# A helical minibinder against a bacterial DUF2087 protein

The starting design was a 92-residue minibinder that lay with its first helix against a helical face of a bacterial DUF2087 domain-containing protein. All structures were computed, and every outcome came from comparing predicted interfaces rather than from measurement.

Target sequence: MVENFFKEGKLLVIPKKNAKKVQVFQRVANQFEFGKEYTEKEVNQRLREIYEDYALLRRYLVDYQYLERDKFGKIYQKCEQHTKII

Starting design: SERERALVEEFAAAQMVFLDYALGRDGYRPNNLQGKQQARAKAEAALARLARVLSPEERERKRARFQRIMNSPRGAKARDDADGKPSSVLNQ

Predicted complex (target, then binder):
């Protein structure tokens, strides 16, 4: 079902329904690695490959806390940390 | 598993509805206290069901994310606006 919103790796539309948004945004967020810091330019470069209005997409990811950014918007990180204990 | 995936999505969707109220997005009025309480309760119930199939690490990660949302500046305001009564599901 989430693949219906993508064509050749491009997001066709940001869904209006939250159940669909969850699937789409999770797939978009999977491009970012936990524990890695990104500049806004690096985030934009990755999102531009997916959606033309990458600023809107970035805003959604931050608003719904798939990404977090510092007070000045200079450093972005993936919100959820994955920690394995061996 | 498909059941685990469905529970994760249910949890995420309920959190997103709560954030929509906190952010004031279209159709999600910040003064709809019943809607906020329902979204919070739905997220808590989904987390409780999901916790039964998650590893301790995954459960803590999901709970920490939920708490971060509830304790963010806008999330905390939306929580307080919802009447201030704690949910019985959030006893931990």
């Amino acid at each position: 079902m989430v693949e219906n919103f993508f064509k050749e790796g491009k997001l066709l539309v940001i869904p209006k329904k939250n159940a669909k948004k969850v699937q789409v945004f999770q797939r978009v967020a999977n491009q970012f690695e936990f524990g890695k810091e990104y500049t806004e330019k690096e985030v934009n470069q990755r999102l531009r490959e997916i959606y033309e209005d990458y600023a809107l997409l970035r805003r959604y990811l931050v608003d719904y806390q798939y990404l977090e950014r510092d007070k000045f918007g200079k450093i972005y990180q993936k919100c959820e940390q994955h920690t394995k204990i061996i | 598993s498909e059941r685990e995936r469905a529970l994760v999505e249910e949890f995420a969707a309920a959190q997103m509805v709560f954030l929509d109220y906190a952010l004031g997005r279209d159709g999600y009025r910040p003064n709809n206290l019943q809607g906020k309480q329902q979204a919070r309760a739905k997220a808590e119930a989904a987390l409780a069901r999901l916790a039964r199939v998650l590893s301790p690490e995954e459960r803590e990660r999901k709970r920490a994310r939920f708490q971060r949302i509830m304790n963010s500046p806008r999330g905390a305001k939306a929580r307080d606006d919802a009447d201030g009564k704690p949910s019985s599901v959030l006893n931990q």

At the centre, binder Met16 nestled among target Asn18, Lys21, Val22, Phe25 and Tyr64. Earlier in helix 1, binder Glu9 hydrogen-bonded to target Gln23, and binder Ala12 rested on target Val22. Further along, binder Leu19 leaned on target Tyr64, binder Asp20 hydrogen-bonded to target Asn18 and Tyr64, and binder Leu23 met target Asp63. In the following loop, binder Arg25 lay against target Tyr60 and formed a salt bridge with Asp63. From helix 3, binder Arg65 hydrogen-bonded to the target backbone at Tyr64 and Gln65.

Every edit was made in the binder, and each trial was compared with the baseline, the best design up to that point.

## Helices 1 and 3 around target Tyr64

Trial 1 combined Leu19Phe with Arg61Gly, and predicted binding was unchanged. The phenylalanine kept the leucine's contact with target Tyr64 and also reached Gln65 as the pose shifted. In helix 3, binder Arg61 had only grazed target Gln81 and Hisistidine-bearing position 82, so glycine gave up little at the interface. Neither edit was kept.

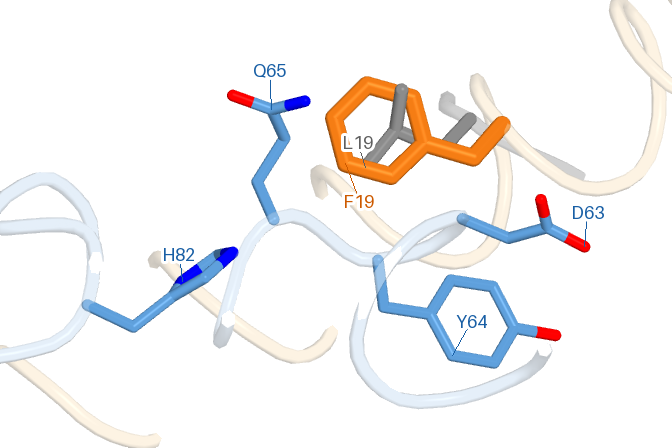
Leu19Phe is shown with the old side chain in gray, the new one in orange, and target Asp63, Tyr64, Gln65 and His82 in blue. Only one of the repeated predictions is pictured each time, with dashes for its possible hydrogen bonds; only those that persist from model to model count as bonds in the text.

In trial 2, Met16Arg and Glu57Ser brought a large predicted loss and were dropped. The variant could not be placed reliably on the target, leaving no new contacts to read. Binder Glu57, in helix 3, had made no stable contact, so suspicion fell on position 16. A site lined by target Val22, Phe25 and Tyr64, with positive Lys21 alongside, probably suited a flexible nonpolar methionine much better than a charged arginine.

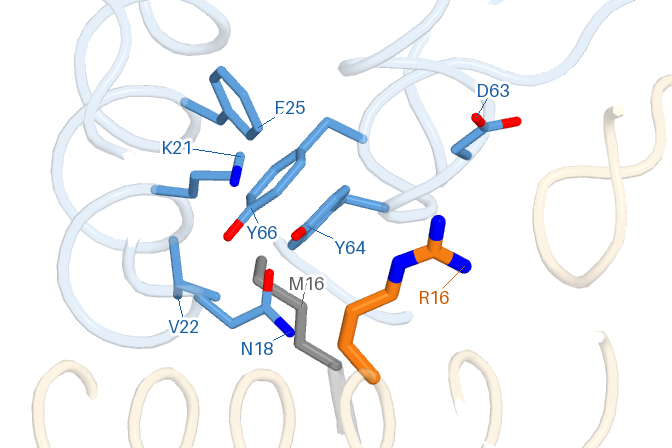
Met16Arg is shown among target residues including Asn18, Lys21, Val22, Phe25 and Tyr64.

Glu9Arg and Arg65Tyr, in trial 3, came out level with the baseline in the prediction. Binder position 9 exchanged its hydrogen bond to target Gln23 for contact with Val22. The tyrosine gave up the arginine's backbone hydrogen bonds, but lay against target Gln65 and Gln81 and hydrogen-bonded to His82. In the shifted pose, new interactions may have offset lost ones, and the baseline stayed as it was.

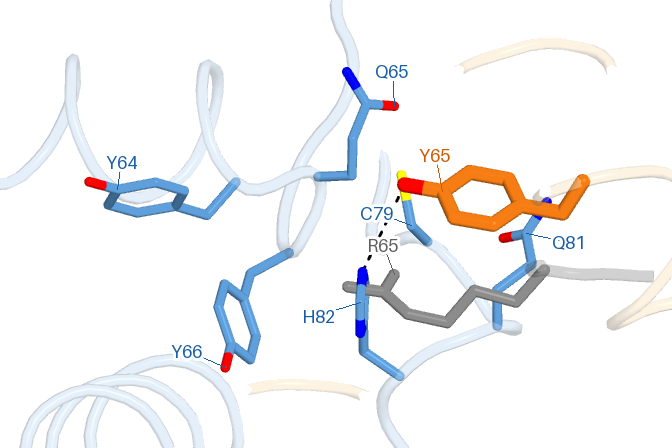
Arg65Tyr is shown with target Tyr64, Gln65, Tyr66, Cys79, Gln81 and His82.

Trial 4 paired Ala13Arg with Met16Lys, and predicted binding was greatly reduced. Again no trustworthy pose emerged, and both edits were discarded. Binder Ala13 had sat just within reach of target Asn18, Ala19 and Val22, where arginine may have been too bulky, while lysine brought charge to the methionine's largely nonpolar site. Both variants with a positive residue at 16 had now fared badly, although neither tested it alone.

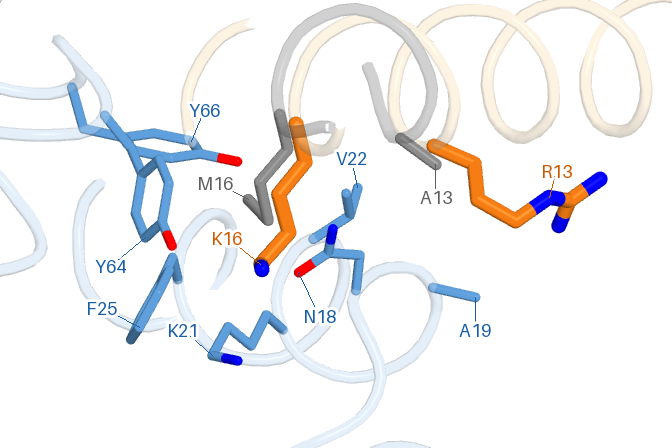
Met16Lys and Ala13Arg are shown with the variant laid onto the earlier design's pose, near target residues including Asn18, Ala19, Val22, Phe25 and Tyr64.

Arg65Phe, alone in trial 5, was predicted to be harmless, though it brought no gain and was not kept. The ring could not hydrogen-bond to the target backbone as arginine had, and settled against target Gln81 and His82. Those bonds therefore seemed replaceable by aromatic packing.

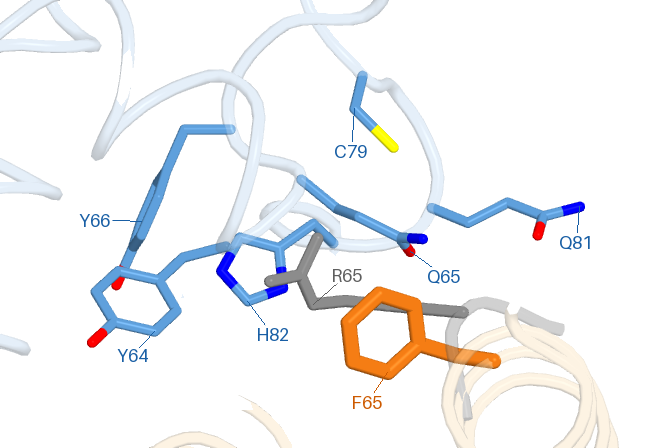
Arg65Phe is shown beside target residues including Tyr64, Gln65, Gln81 and His82.

## The flanks of helix 1 and the helix 4 region

Trial 6, Leu23Thr, made no appreciable difference to predicted binding, so leucine stayed. The pose shifted, but the smaller, more polar threonine still touched target Asp63. A contact with a charged residue probably gained little from leucine's nonpolar bulk.

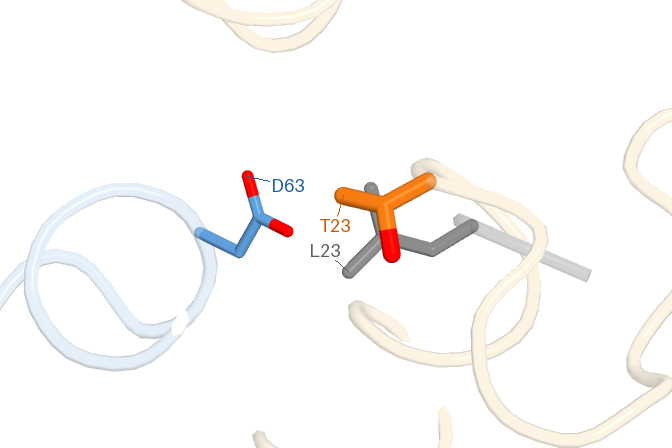
Leu23Thr is shown next to target Asp63.

Val8Ala gave a predicted gain in trial 7 and became the baseline. Neither side chain made a steady target contact from this spot in helix 1, so direct contacts did not explain the result. As the binder moved, its Glu9 lost the hydrogen bond to target Gln23 and met Val22, its Arg25 gained a hydrogen bond to target Tyr60, and its Ile69 reached target Gln65. Alanine is smaller and favors helices more than valine does, which may have let helix 1 seat better.

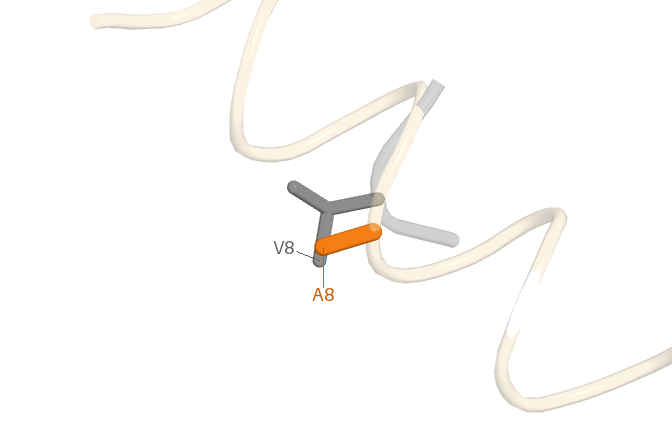
Val8Ala is shown with no target residue close enough to be drawn.

With Asp80Glu in trial 8, predicted binding stayed about the same, and the baseline was retained. The aspartate, in helix 4, had only brushed target Lys71. Glutamate preserved the charge and found no lasting partner in the shifted pose.

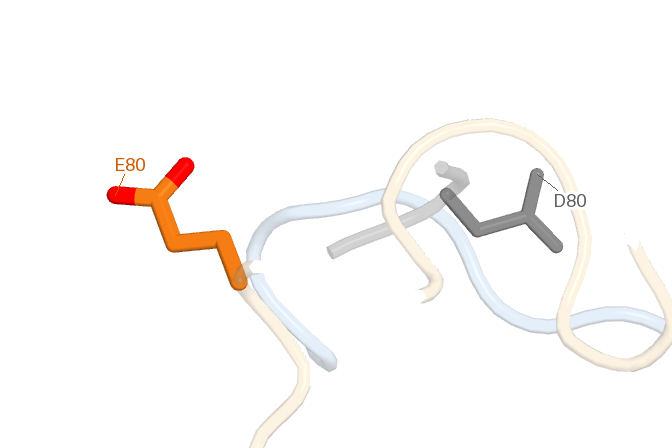
Asp80Glu is shown with the old binder laid onto the new pose and no target residue near enough to draw.

Trial 9 introduced Asp81Glu and Ser87Val, a pair that was neutral in the prediction and was not carried forward. Binder position 81, in helix 4, lost a marginal contact with target Lys71, while loop position 87 had no regular partner before or after. A salt bridge from binder Lys77 to target Asp63 also disappeared, at no evident net cost.

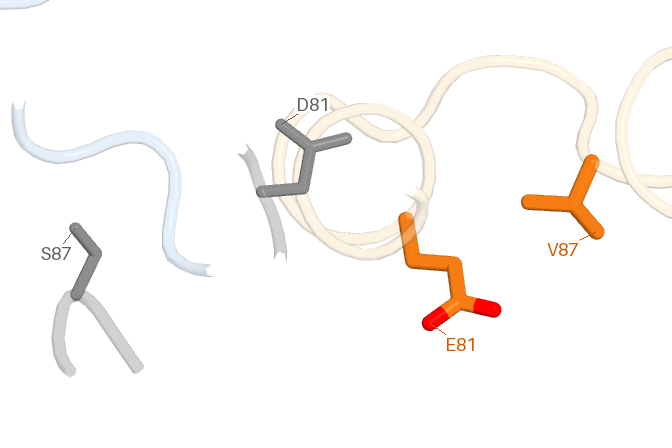
Asp81Glu and Ser87Val are shown with the old binder laid onto the new pose and no target residue within drawing range.

Leu23Ile, in trial 10, yielded neither a predicted gain nor a loss and was set aside. Isoleucine met target Asp63 just as leucine had. Elsewhere, binder Arg65 reached target Glu80, while the links from binder Arg25 to target Tyr60 and from binder Lys77 to target Asp63 lost their hydrogen bond and salt bridge, respectively. Together with the threonine result, this suggested a tolerant position.

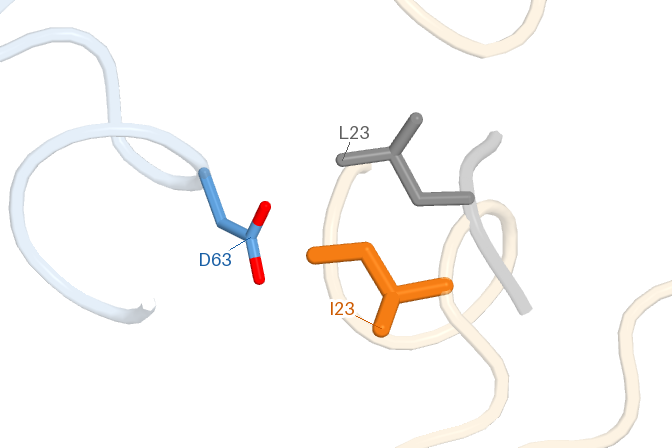
Leu23Ile is shown next to target Asp63.

## Helix 1 against target Ala19, Val22 and the C-terminal tail

Trial 11 combined Glu9Ile with Gln15Arg and came out ahead in the prediction, so both entered the baseline. Where the glutamate had touched target Val22, isoleucine fitted against Ala19, Gln23 and Ile86, joining the target's helix to its tail through a nonpolar side chain. Binder Glu4, Lys62 and Arg65 also gained contacts with that tail, although binder Asp20 lost its hydrogen bond to target Asn18. Binder position 15 made no steady contact in either form, so isoleucine looked the likelier cause, but this trial did not separate them.

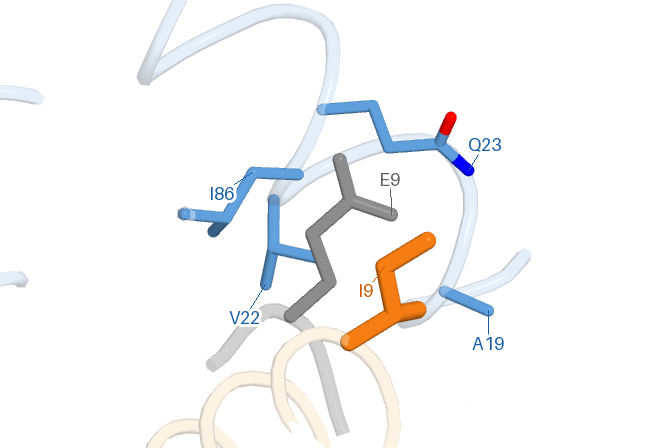
Glu9Ile is shown with target Ala19, Val22, Gln23 and Ile86.

Ile9Ser, in trial 12, was predicted to be very harmful and was rejected. Serine lost the contacts with target Ala19, Gln23 and Ile86 and only skimmed Val22. Binder Glu4 and Lys62 also let go of target Ile85 and Ile86, respectively. This single edit showed that position 9 mattered, presumably because a small polar side chain could not fill the space.

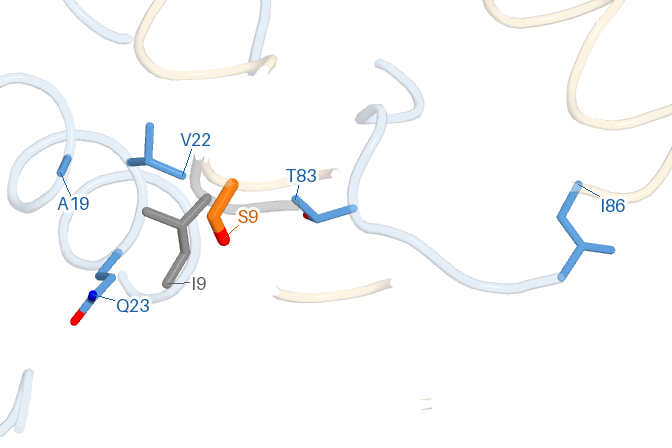
Ile9Ser is shown with target Ala19, Val22, Gln23, Thr83 and Ile86.

In trial 13, Ala12Leu and Asp80Glu improved predicted binding, and both were carried forward. Leucine rested on target Val22 as alanine had, plausibly covering more nonpolar surface, while binder position 80 stayed out of contact. The hold on the tail rearranged: binder Glu4 moved to target Lys84, binder Arg5 engaged target Ile85, and binder Ile9 and Lys62 released target Ile86. Since Asp80Glu alone had been neutral on an earlier baseline, leucine was the more probable contributor, though it was never tested alone.

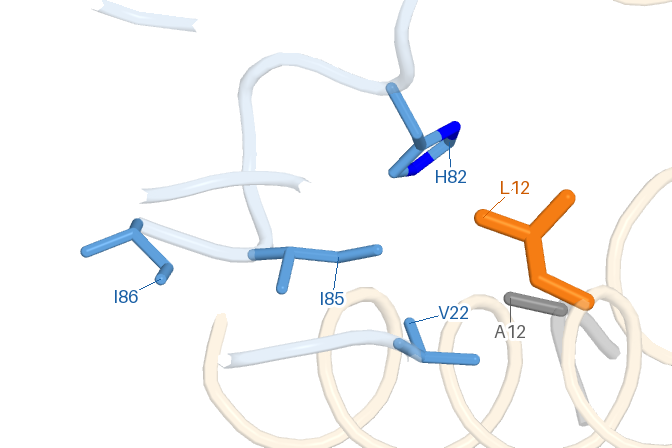
Ala12Leu is shown with target Val22, His82, Ile85 and Ile86.

Ala13His and Asn91Thr fell far behind in the prediction in trial 14 and were not kept. Histidine retained alanine's contact with target Asn18 and added Val22, but as the pose moved, binder Ile9 left target Ala19, binder Arg5 lost a hydrogen bond to target Gln23, and binder Glu4 left target Lys84. Binder loop position 91 had no steady contact either way. The bulky ring may have levered the start of helix 1 out of place, although its effect was not isolated.

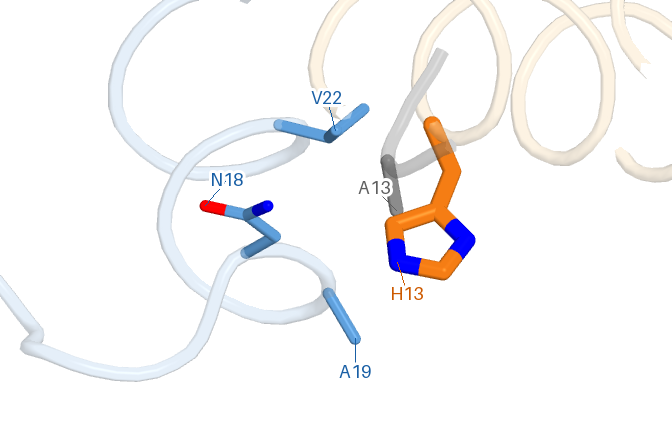
Ala13His is shown with target Asn18, Ala19 and Val22.

Trial 15 paired Ile9Glu with Arg79Asp, for a predicted loss that left the baseline in place. Glutamate still reached target Ile85 but traded Ala19 and Gln23 for Val22, and binder Arg5 lost its hydrogen bonds to target Gln23 and Ile85. Binder position 79, in helix 4, had no stable partner in either form. A carboxylate probably suited the nonpolar surroundings of position 9 less well, though the charge reversal at 79 could have contributed.

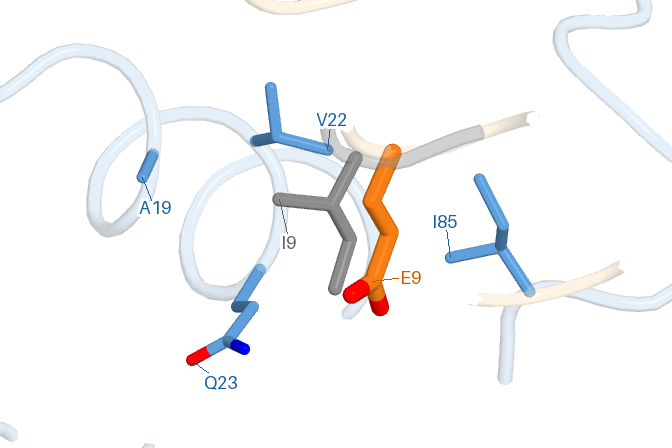
Ile9Glu is shown with target Ala19, Val22, Gln23 and Ile85.

Ile9Leu reduced predicted binding in trial 16, so isoleucine stayed. Leucine kept the contacts with target Gln23 and Ile85 but touched Val22 in place of Ala19. Farther away, binder Arg25 lost its hold on target Tyr64, and binder Pro73 its backbone hydrogen bond to target Gln65. As the two side chains are equal in size and similarly nonpolar, shape was the likely difference: isoleucine branches closer to the backbone.

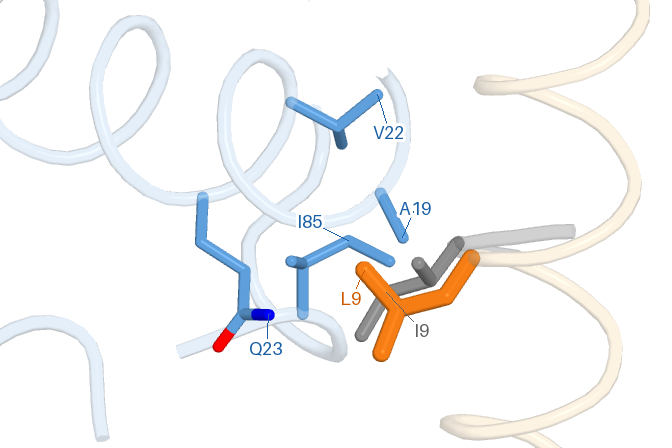
Ile9Leu is shown with target Ala19, Val22, Gln23 and Ile85.

## The whole interface

The best design came from trial 13. It carried Val8Ala, Glu9Ile, Ala12Leu, Gln15Arg and Asp80Glu, which together gave a large predicted gain over the start.

Final design: SERERALAIEFLAARMVFLDYALGRDGYRPNNLQGKQQARAKAEAALARLARVLSPEERERKRARFQRIMNSPRGAKAREDADGKPSSVLNQ

In its confidently predicted interface, binder Ala8 lay against target His82 and Ile85, and binder Arg15 hydrogen-bonded to the backbone of target Tyr64. Neither had made a steady contact when introduced.

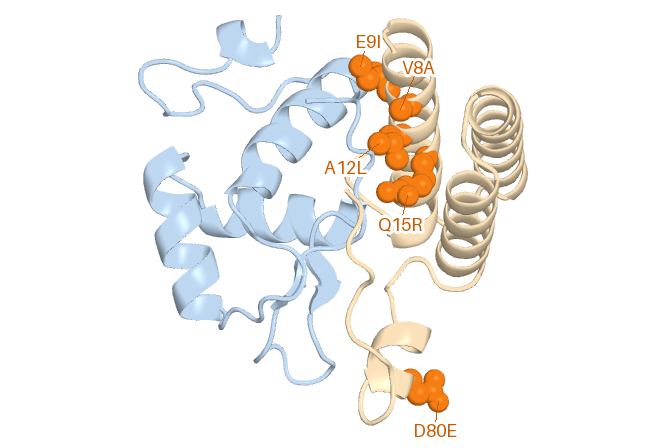
The whole final complex is shown with the target in pale blue, the binder in pale orange, and side chains that differ from the start as orange spheres.

The predictions favored a binder whose first helix presented a closely fitted nonpolar face. That meant methionine at 16 in the site around target Val22, Phe25 and Tyr64, probably leucine at 12, and alanine at 8 and 13. At 9 they preferred isoleucine, the only residue tried there that reached target Ala19. Polar contacts framed this face in the model, with binder Glu4 and Arg5 on the target's tail, and binder Asp20 and Arg25 around target Tyr60, Asp63 and Tyr64, although those binder positions were never varied.

Binder positions 19, 23 and 65 tolerated the substitutions tried, as did 80 and 81 in helix 4. The predictions argued against serine or even leucine at 9 and, on the evidence of paired edits, against glutamate at 9, bulk at 13 and positive charge at 16.